The starting design was a nanobody (VHH) set against a mostly helical patch of a polymerase nucleotidyl transferase domain-containing protein.

Target: MIKPKKIKVIIKRISEKIQREYRPQKIILFGSYAWGKPGRYSDIDLFIIKKTKARHIDRSIEIRKILTKENGMVGLDPIVYTPDETDHRLRIGDDFIRKIMAKGMVLYG

Starting binder: QVQLQESGGGLVQAGGSLRLSCAASGSTSNIDLMGWYRQAPGKQREFVAISTRNILYPAGSVKGRFTISRDNAKNTVYLQMNSLEPEDTAVYYCNVGDGDENYWGQGTQVTVSA

Predicted structure:
Amino acid sequence: MIKPKKIKVIIKRISEKIQREYRPQKIILFGSYAWGKPGRYSDIDLFIIKKTKARHIDRSIEIRKILTKENGMVGLDPIVYTPDETDHRLRIGDDFIRKIMAKGMVLYG
Amino acid sequence: QVQLQESGGGLVQAGGSLRLSCAASGSTSNIDLMGWYRQAPGKQREFVAISTRNILYPAGSVKGRFTISRDNAKNTVYLQMNSLEPEDTAVYYCNVGDGDENYWGQGTQVTVSA
């Protein structure tokens, strides 16, 4: 089990590397490490807003490649939307995106 | 269970400013998200801005001109609208979420004259 102090360091390191190498507009932590009770096998869930023309799956792959060693044996689950996709999801009332905005923790932006 | 009271709309000339308010009352202890949408005649409802305790997120179309803010003690969300354009003419709706339900205000008319 990763101690609370150590996971905060890992999350900070991950956020800083994404900022440097991917240069997104916003990074939001969600899921168990933001609003739940993280367990031994909890993933780090990140919602990232980045202007890009890449397909959804290619965005996730890029983030995982950037973070090959930074997650410290903790699973990583990145979701990347463009600003326009985020605006659209909020327009249609997407409950998942609304929850991330409501209860997520802003790491950058 | 949640009642919304919107105020602050009206008629303003282009370049002017308005401040909208939306106060929530009733069962408000679980409110996570407060925000604004708008709908112009003949158009789909458009996202304007949302506020949580951690996030202020204006839509791209209004970023830099509109500012959302929140007074948690009063359960009130505000929308400061600056540099208004005729294209901002719409009915503005307050929207409040408590995790399970979404509540909508009745709307307040904003009209921006050239």
């Amino acid at each position: 089990m990763i101690k609370p102090k150590k996971i905060k360091v890992i999350i900070k390191r991950i956020s800083e590397k994404i900022q440097r190498e991917y240069r997104p507009q916003k990074i939001i932590l969600f899921g168990s490490y933001a609003w739940g009770k993280p367990g031994r096998y909890s993933d780090i869930d990140l919602f990232i807003i980045k202007k890009t023309k890449a397909r959804h799956i290619d965005r996730s792959i890029e983030i995982r490649k950037i973070l090959t060693k930074e997650n410290g044996m903790v699973g990583l689950d990145p979701i990347v939307y463009t600003p326009d996709e985020t605006d659209h999801r909020l327009r249609i009332g997407d409950d998942f995106i609304r929850k991330i905005m409501a209860k997520g923790m802003v790491l950058y932006g | 269970q949640v009642q919304l009271q919107e105020s602050g709309g009206g008629l303003v000339q282009a370049g002017g400013s308005l401040r909208l308010s939306c106060a929530a009352s009733g069962s408000t202890s679980n409110i996570d998200l407060m925000g604004w949408y708008r709908q112009a005649p003949g158009k789909q409802r458009e996202f304007v801005a949302i506020s949580t305790r951690n996030i202020l997120y204006p839509a791209g179309s209004v970023k830099g001109r509109f500012t959302i803010s929140r007074d948690n003690a009063k359960n009130t969300v505000y929308l400061q609208m600056n540099s208004l354009e005729p294209e901002d003419t719409a009915v503005y709706y307050c929207n409040v979420g408590d995790g399970d339900e979404n509540y909508w205000g009745q709307g307040t008319q904003v009209t921006v004259s050239a």

All structures and changes in binding reported here were predicted, not measured. Numbering runs sequentially along each chain rather than by an antibody scheme, and residues are the binder's unless marked as the target's.

I50, I55 and Y57 covered a hydrophobic patch around target L90 and M101, while framework residues Y37 and F47 lay against target L90 and R91. In CDR3, N95 and N102 hydrogen-bonded to target R98.

## Variant 1

The mutations were D to T at position 32, Y to H at 57 and N to F at 95. D32 had formed a salt bridge with target K103, and N95 a hydrogen bond with target R98. Y57 had touched target I49, T86, L90 and M101 and hydrogen-bonded to target D87.

Carrying these, the binder was predicted to interact more weakly than the parent sequence, the best design so far. No reliable pose emerged to show which mutation mattered.

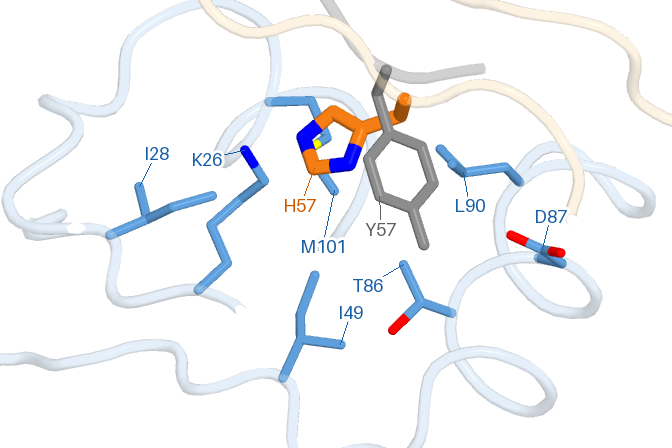
Y to H at position 57, overlaid on the parent pose near target D87, L90 and M101, with the old side chain gray, the new orange and the target blue. Dashes in these pictures mark polar contacts in a single prediction; the discussion ignores those that don't recur across predictions.

## Variant 2

Y to L at position 57 alone replaced the ring on the hydrophobic patch. Predicted affinity for the target: worsened. The binder could not be placed confidently; leucine probably lacked tyrosine's reach across the patch.

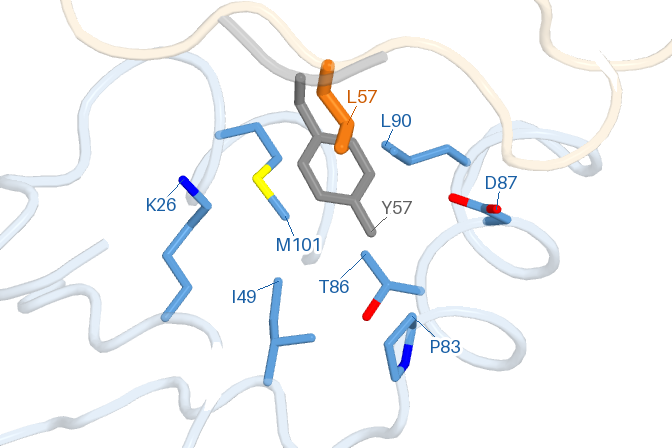
Y to L at position 57, with target I49, D87, L90 and M101.

## Variant 3

N to K at position 102 replaced a hydrogen-bond partner of target R98. Computed affinity increased, and this became the parent sequence.

K102 formed a salt bridge with target D95, hydrogen-bonded to the target G93 backbone and lay against target G93 and R98. These gains apparently outweighed losing the L33 contact with target A102 and the Y37 hydrogen bond to target R98, and bringing D100 near the like-charged target D95.

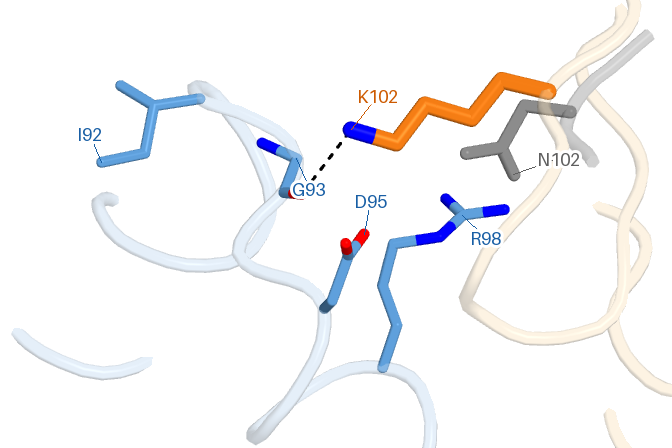
N to K at position 102, with target G93, D95 and R98.

## Variant 4

E to D at position 101 shortened a side chain that had grazed target R98. Carrying it, the binder formed a stronger predicted interaction than the parent sequence, and the mutation was kept.

D101 had no lasting target contact. D32 gained contact with target A102 and K102 stopped resting on target G93, but neither shift clearly explained the gain.

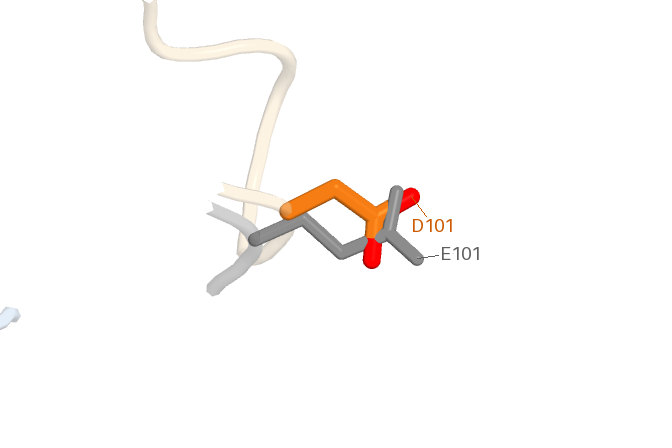
E to D at position 101, with no target residue near enough to draw.

## Variant 5

Logged I to L at position 55, where isoleucine had touched target I28, M101 and V106. Modelled affinity: improved, so leucine was carried forward.

L55 held target M101 and V106 but left I28. Its different branching may have fitted more comfortably, though the contacts alone did not show why.

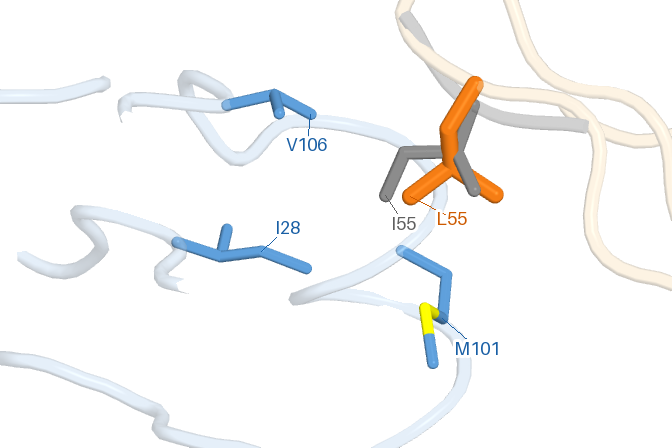
I to L at position 55, with target I28, M101 and V106.

## Variant 6

D to E at position 100 lengthened the acidic side chain near target D95. Predicted affinity roughly matched the parent sequence, which was retained. E100 remained near that like charge, so any repulsion presumably persisted.

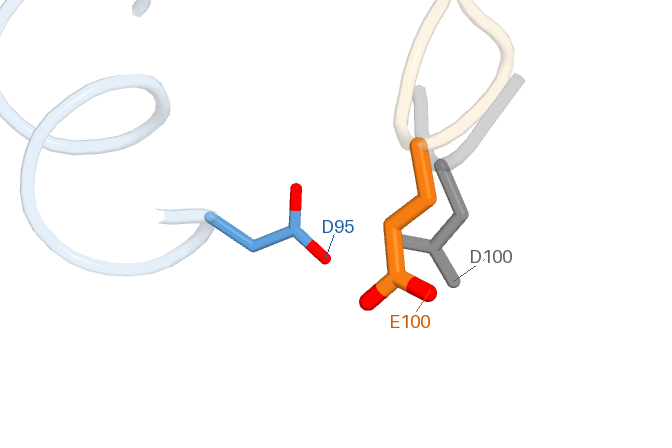
D to E at position 100, with target D95.

## Variant 7

This combined Y to W at position 57, A to V at 59 and V to A at 96. Y57 by now touched target K26 as well as its patch, without the hydrogen bond to target D87. A59 had brushed target D87, and V96 target R98.

With all three, the modelled interaction was far weaker than that of the parent sequence. No dependable pose resulted; added bulk in CDR2 was one possible cause.

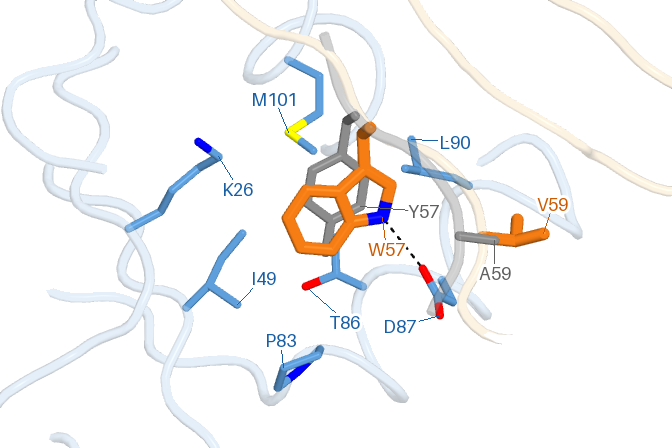
Y to W at position 57 and A to V at 59, with target K26, D87, L90 and M101.

## Variant 8

Logged L to Y at positions 33 and 55, with K to R at 102. L33 had touched target R98, L55 target M101 and V106, and K102 target G93, D95 and R98.

Predicted affinity: much worse, with the pose unresolved. Either tyrosine might have crowded the interface, but the three effects were not separable.

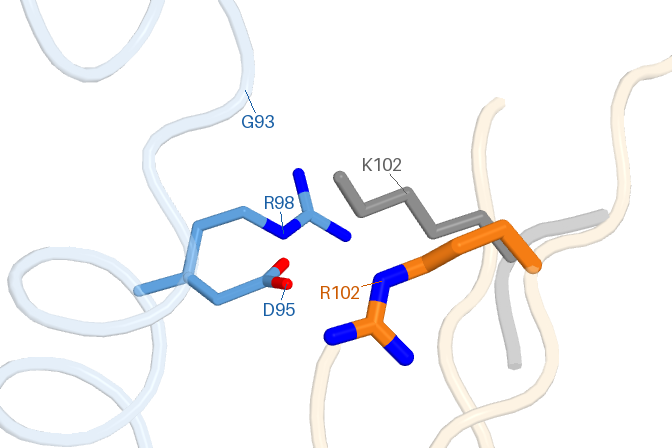
K to R at position 102, overlaid on the parent pose near target G93, D95 and R98.

## Variant 9

G to Y at position 97 put a ring where glycine had only skimmed target R98. Computed affinity decreased sharply relative to the parent sequence. No trustworthy pose remained, suggesting that the loop, with its neighbours as they then stood, accommodated the ring poorly.

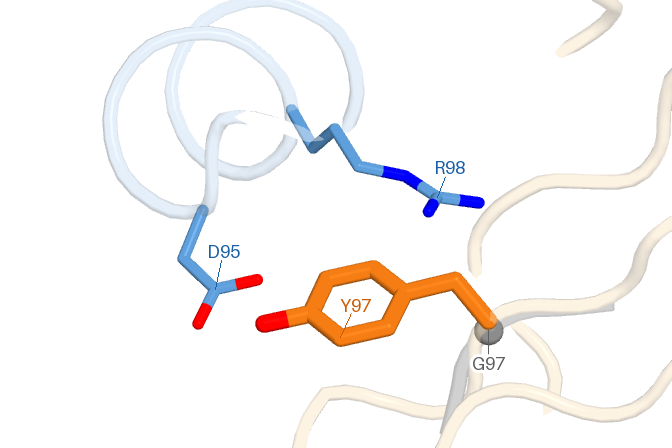
G to Y at position 97, with target D95 and R98.

## Variant 10

L to Y at position 33 alone replaced the leucine resting on target R98. Carrying it, the binder was predicted to interact far more weakly than the parent sequence, and its placement was uncertain. Tyrosine was probably too bulky here, which could have sufficed to explain variant 8.

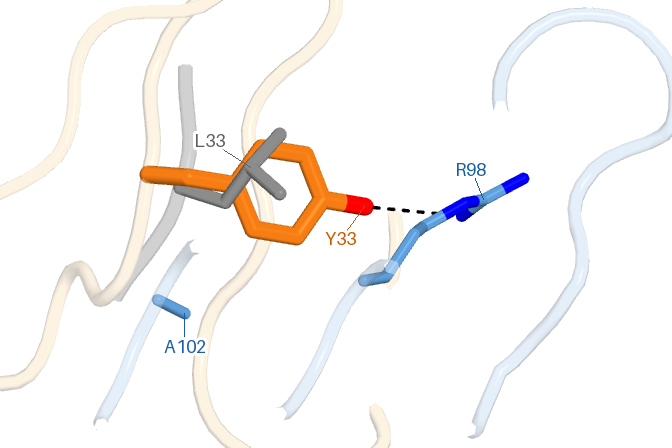
L to Y at position 33, with target R98 and A102.

## Variant 11

Logged K to D at position 102. Lysine had bonded to target D95 and G93 while lying against the like-charged target R98. Expected affinity: greatly worsened.

D102 formed a salt bridge with target R98. L33 regained target A102, Y57 regained its bond to target D87, and D100 no longer neared target D95, but N54 lost a hydrogen bond to the target A102 backbone. In this setting, the gains apparently could not replace that bond and lysine's hold on target D95 and G93.

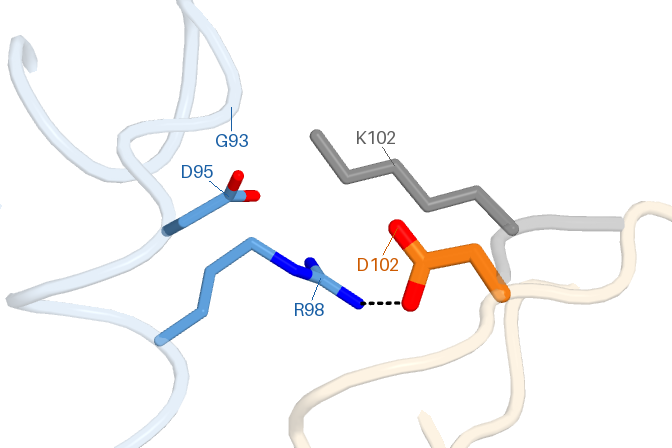
K to D at position 102, with target G93, D95 and R98.

## Variant 12

This combined L to N at position 56, G to Y at 97 and K to D at 102. L56 had made no persistent contact, G97 had grazed target R98, and K102 had engaged target G93, D95 and R98. Predicted affinity increased, and all three entered the parent sequence.

Y97 hydrogen-bonded to target D95 and lay against target R98, which formed a salt bridge with D102. N56 had no stable contact, N95 lost its bond to target R98, and D100 no longer sat near target D95.

Two mutations that were each strongly unfavourable alone thus belonged to a favourable set. Plausibly, removing lysine made room for tyrosine to take over target D95, although a contribution from N56 could not be excluded.

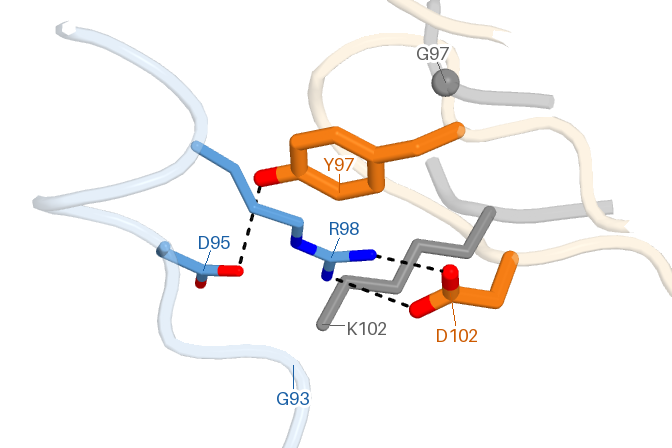
K to D at position 102 and G to Y at 97, with target G93, D95 and R98.

## Variant 13

The mutations were D to G at position 32, I to L at 50 and L to I at 55. D32 had touched target A102, I50 target L90 and M101, and L55 target M101 and V106.

Carrying these, the binder had a far weaker computed interaction than the parent sequence, and no settled pose. Altered branching around target M101 or a more flexible CDR1 may have contributed.

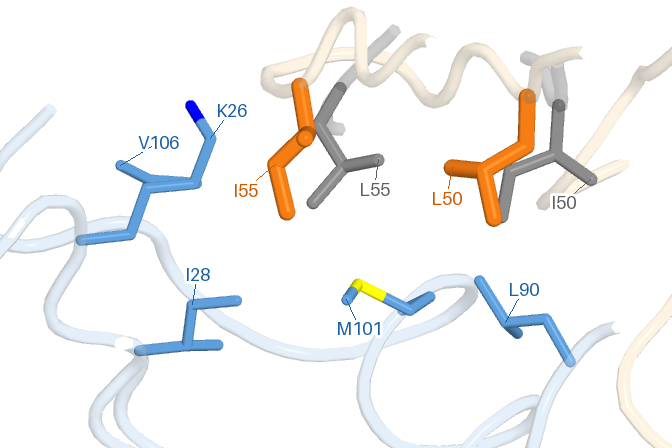
L to I at position 55 and I to L at 50, with target L90, M101 and V106.

## Variant 14

Logged R to G at position 53, where arginine had made no regular target contact. Predicted affinity: much worse.

The binder adopted a different pose, with G53 just brushing target I57. Lost arginine contacts could not explain this; glycine may have loosened CDR2.

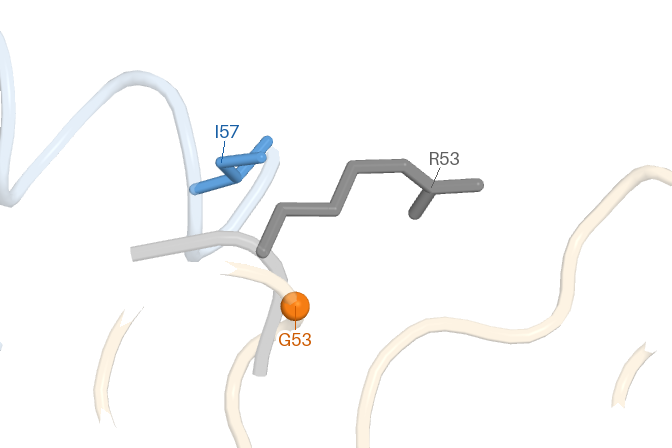
R to G at position 53 near target I57, with the parent binder overlaid on the variant's pose.

## Variant 15

This combined D to Y at position 32, I to V at 50 and Y to K at 57. D32 had met target A102, while I50 and Y57 had shared target L90 and M101.

Modelled affinity fell steeply relative to the parent sequence, leaving no reliable pose. Reduced cover of the hydrophobic patch was a plausible cause.

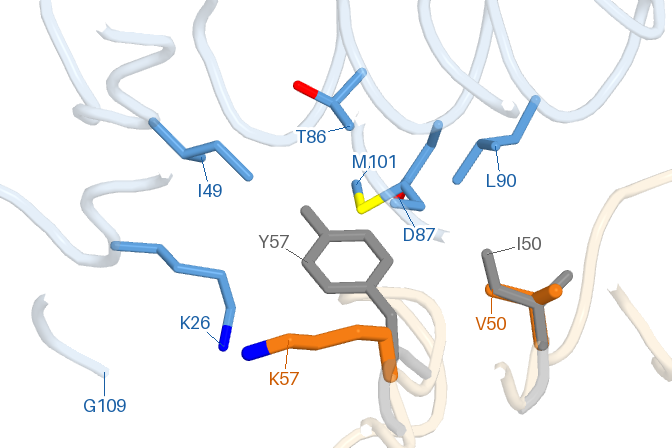
Y to K at position 57 and I to V at 50, overlaid on the parent pose near target K26, L90 and M101.

## Variant 16

The mutations were D to L at position 32, N to S at 54 and Y to V at 57. D32 had touched target A102, N54 had hydrogen-bonded to the backbone of target A102 and G104, and Y57 had covered the patch.

The resulting binder was predicted to interact far more weakly than the parent sequence. Its pose was uncertain, but serine and valine may have been too short to preserve those contacts.

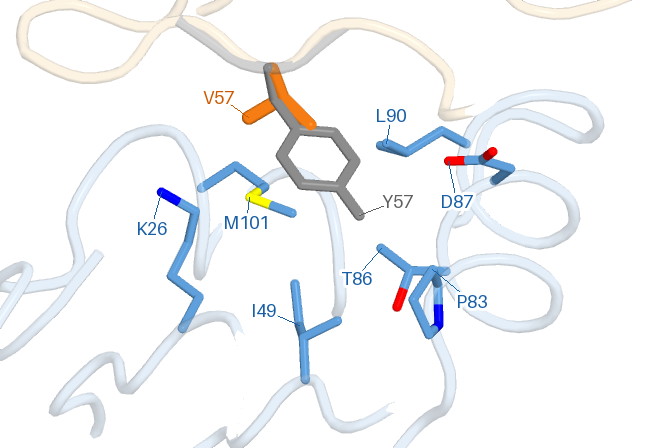
Y to V at position 57, with target K26, I49, L90 and M101.

## Variant 17

Logged I to K at position 50, which had rested on target L90 and M101. Computed affinity: greatly worsened. No convincing pose was found, probably because burying a charge against these nonpolar residues was costly.

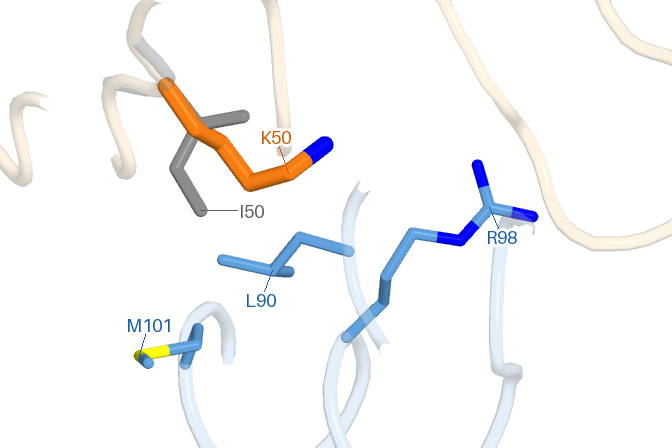
I to K at position 50, overlaid on the parent pose near target L90, R98 and M101.

## Final design

Variant 12 was the overall best, with a confident modelled interface and far better predicted binding than the start. It carried I to L at position 55, L to N at 56, G to Y at 97, E to D at 101 and N to D at 102.

Final binder: QVQLQESGGGLVQAGGSLRLSCAASGSTSNIDLMGWYRQAPGKQREFVAISTRNLNYPAGSVKGRFTISRDNAKNTVYLQMNSLEPEDTAVYYCNVYDGDDDYWGQGTQVTVSA

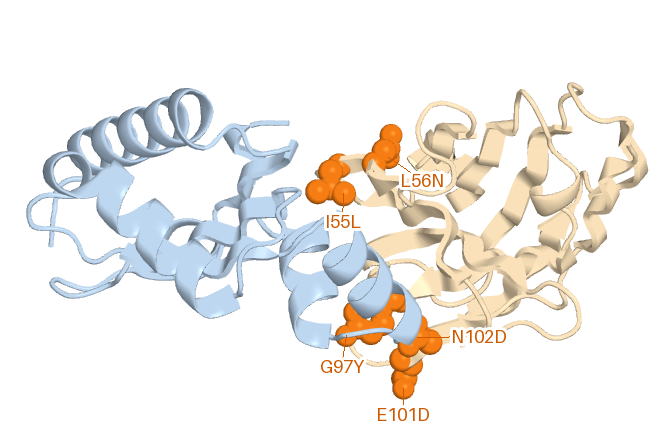
The final complex, with the target pale blue, the binder pale orange and side chains that differ from the start as orange spheres.

## What the predictions favoured

The predictions favoured close nonpolar cover of target L90, M101 and V106, supplied by aliphatic I50 and L55 and aromatic Y57, Y37 and F47. Every variant replacing Y57 fared worse, though only leucine was tested alone. Around this core, polar T52 and N54 hydrogen-bonded to the target backbone.

At target D95 and R98, they favoured engaging both residues, either with K102 or, better, with Y97 and D102 together, a pair tested only alongside N56. Aspartate was preferred to glutamate at position 101.

They disfavoured lysine at position 50, tyrosine in place of L33, glycine at 53, and introducing either Y97 or D102 alone into the K102 parent.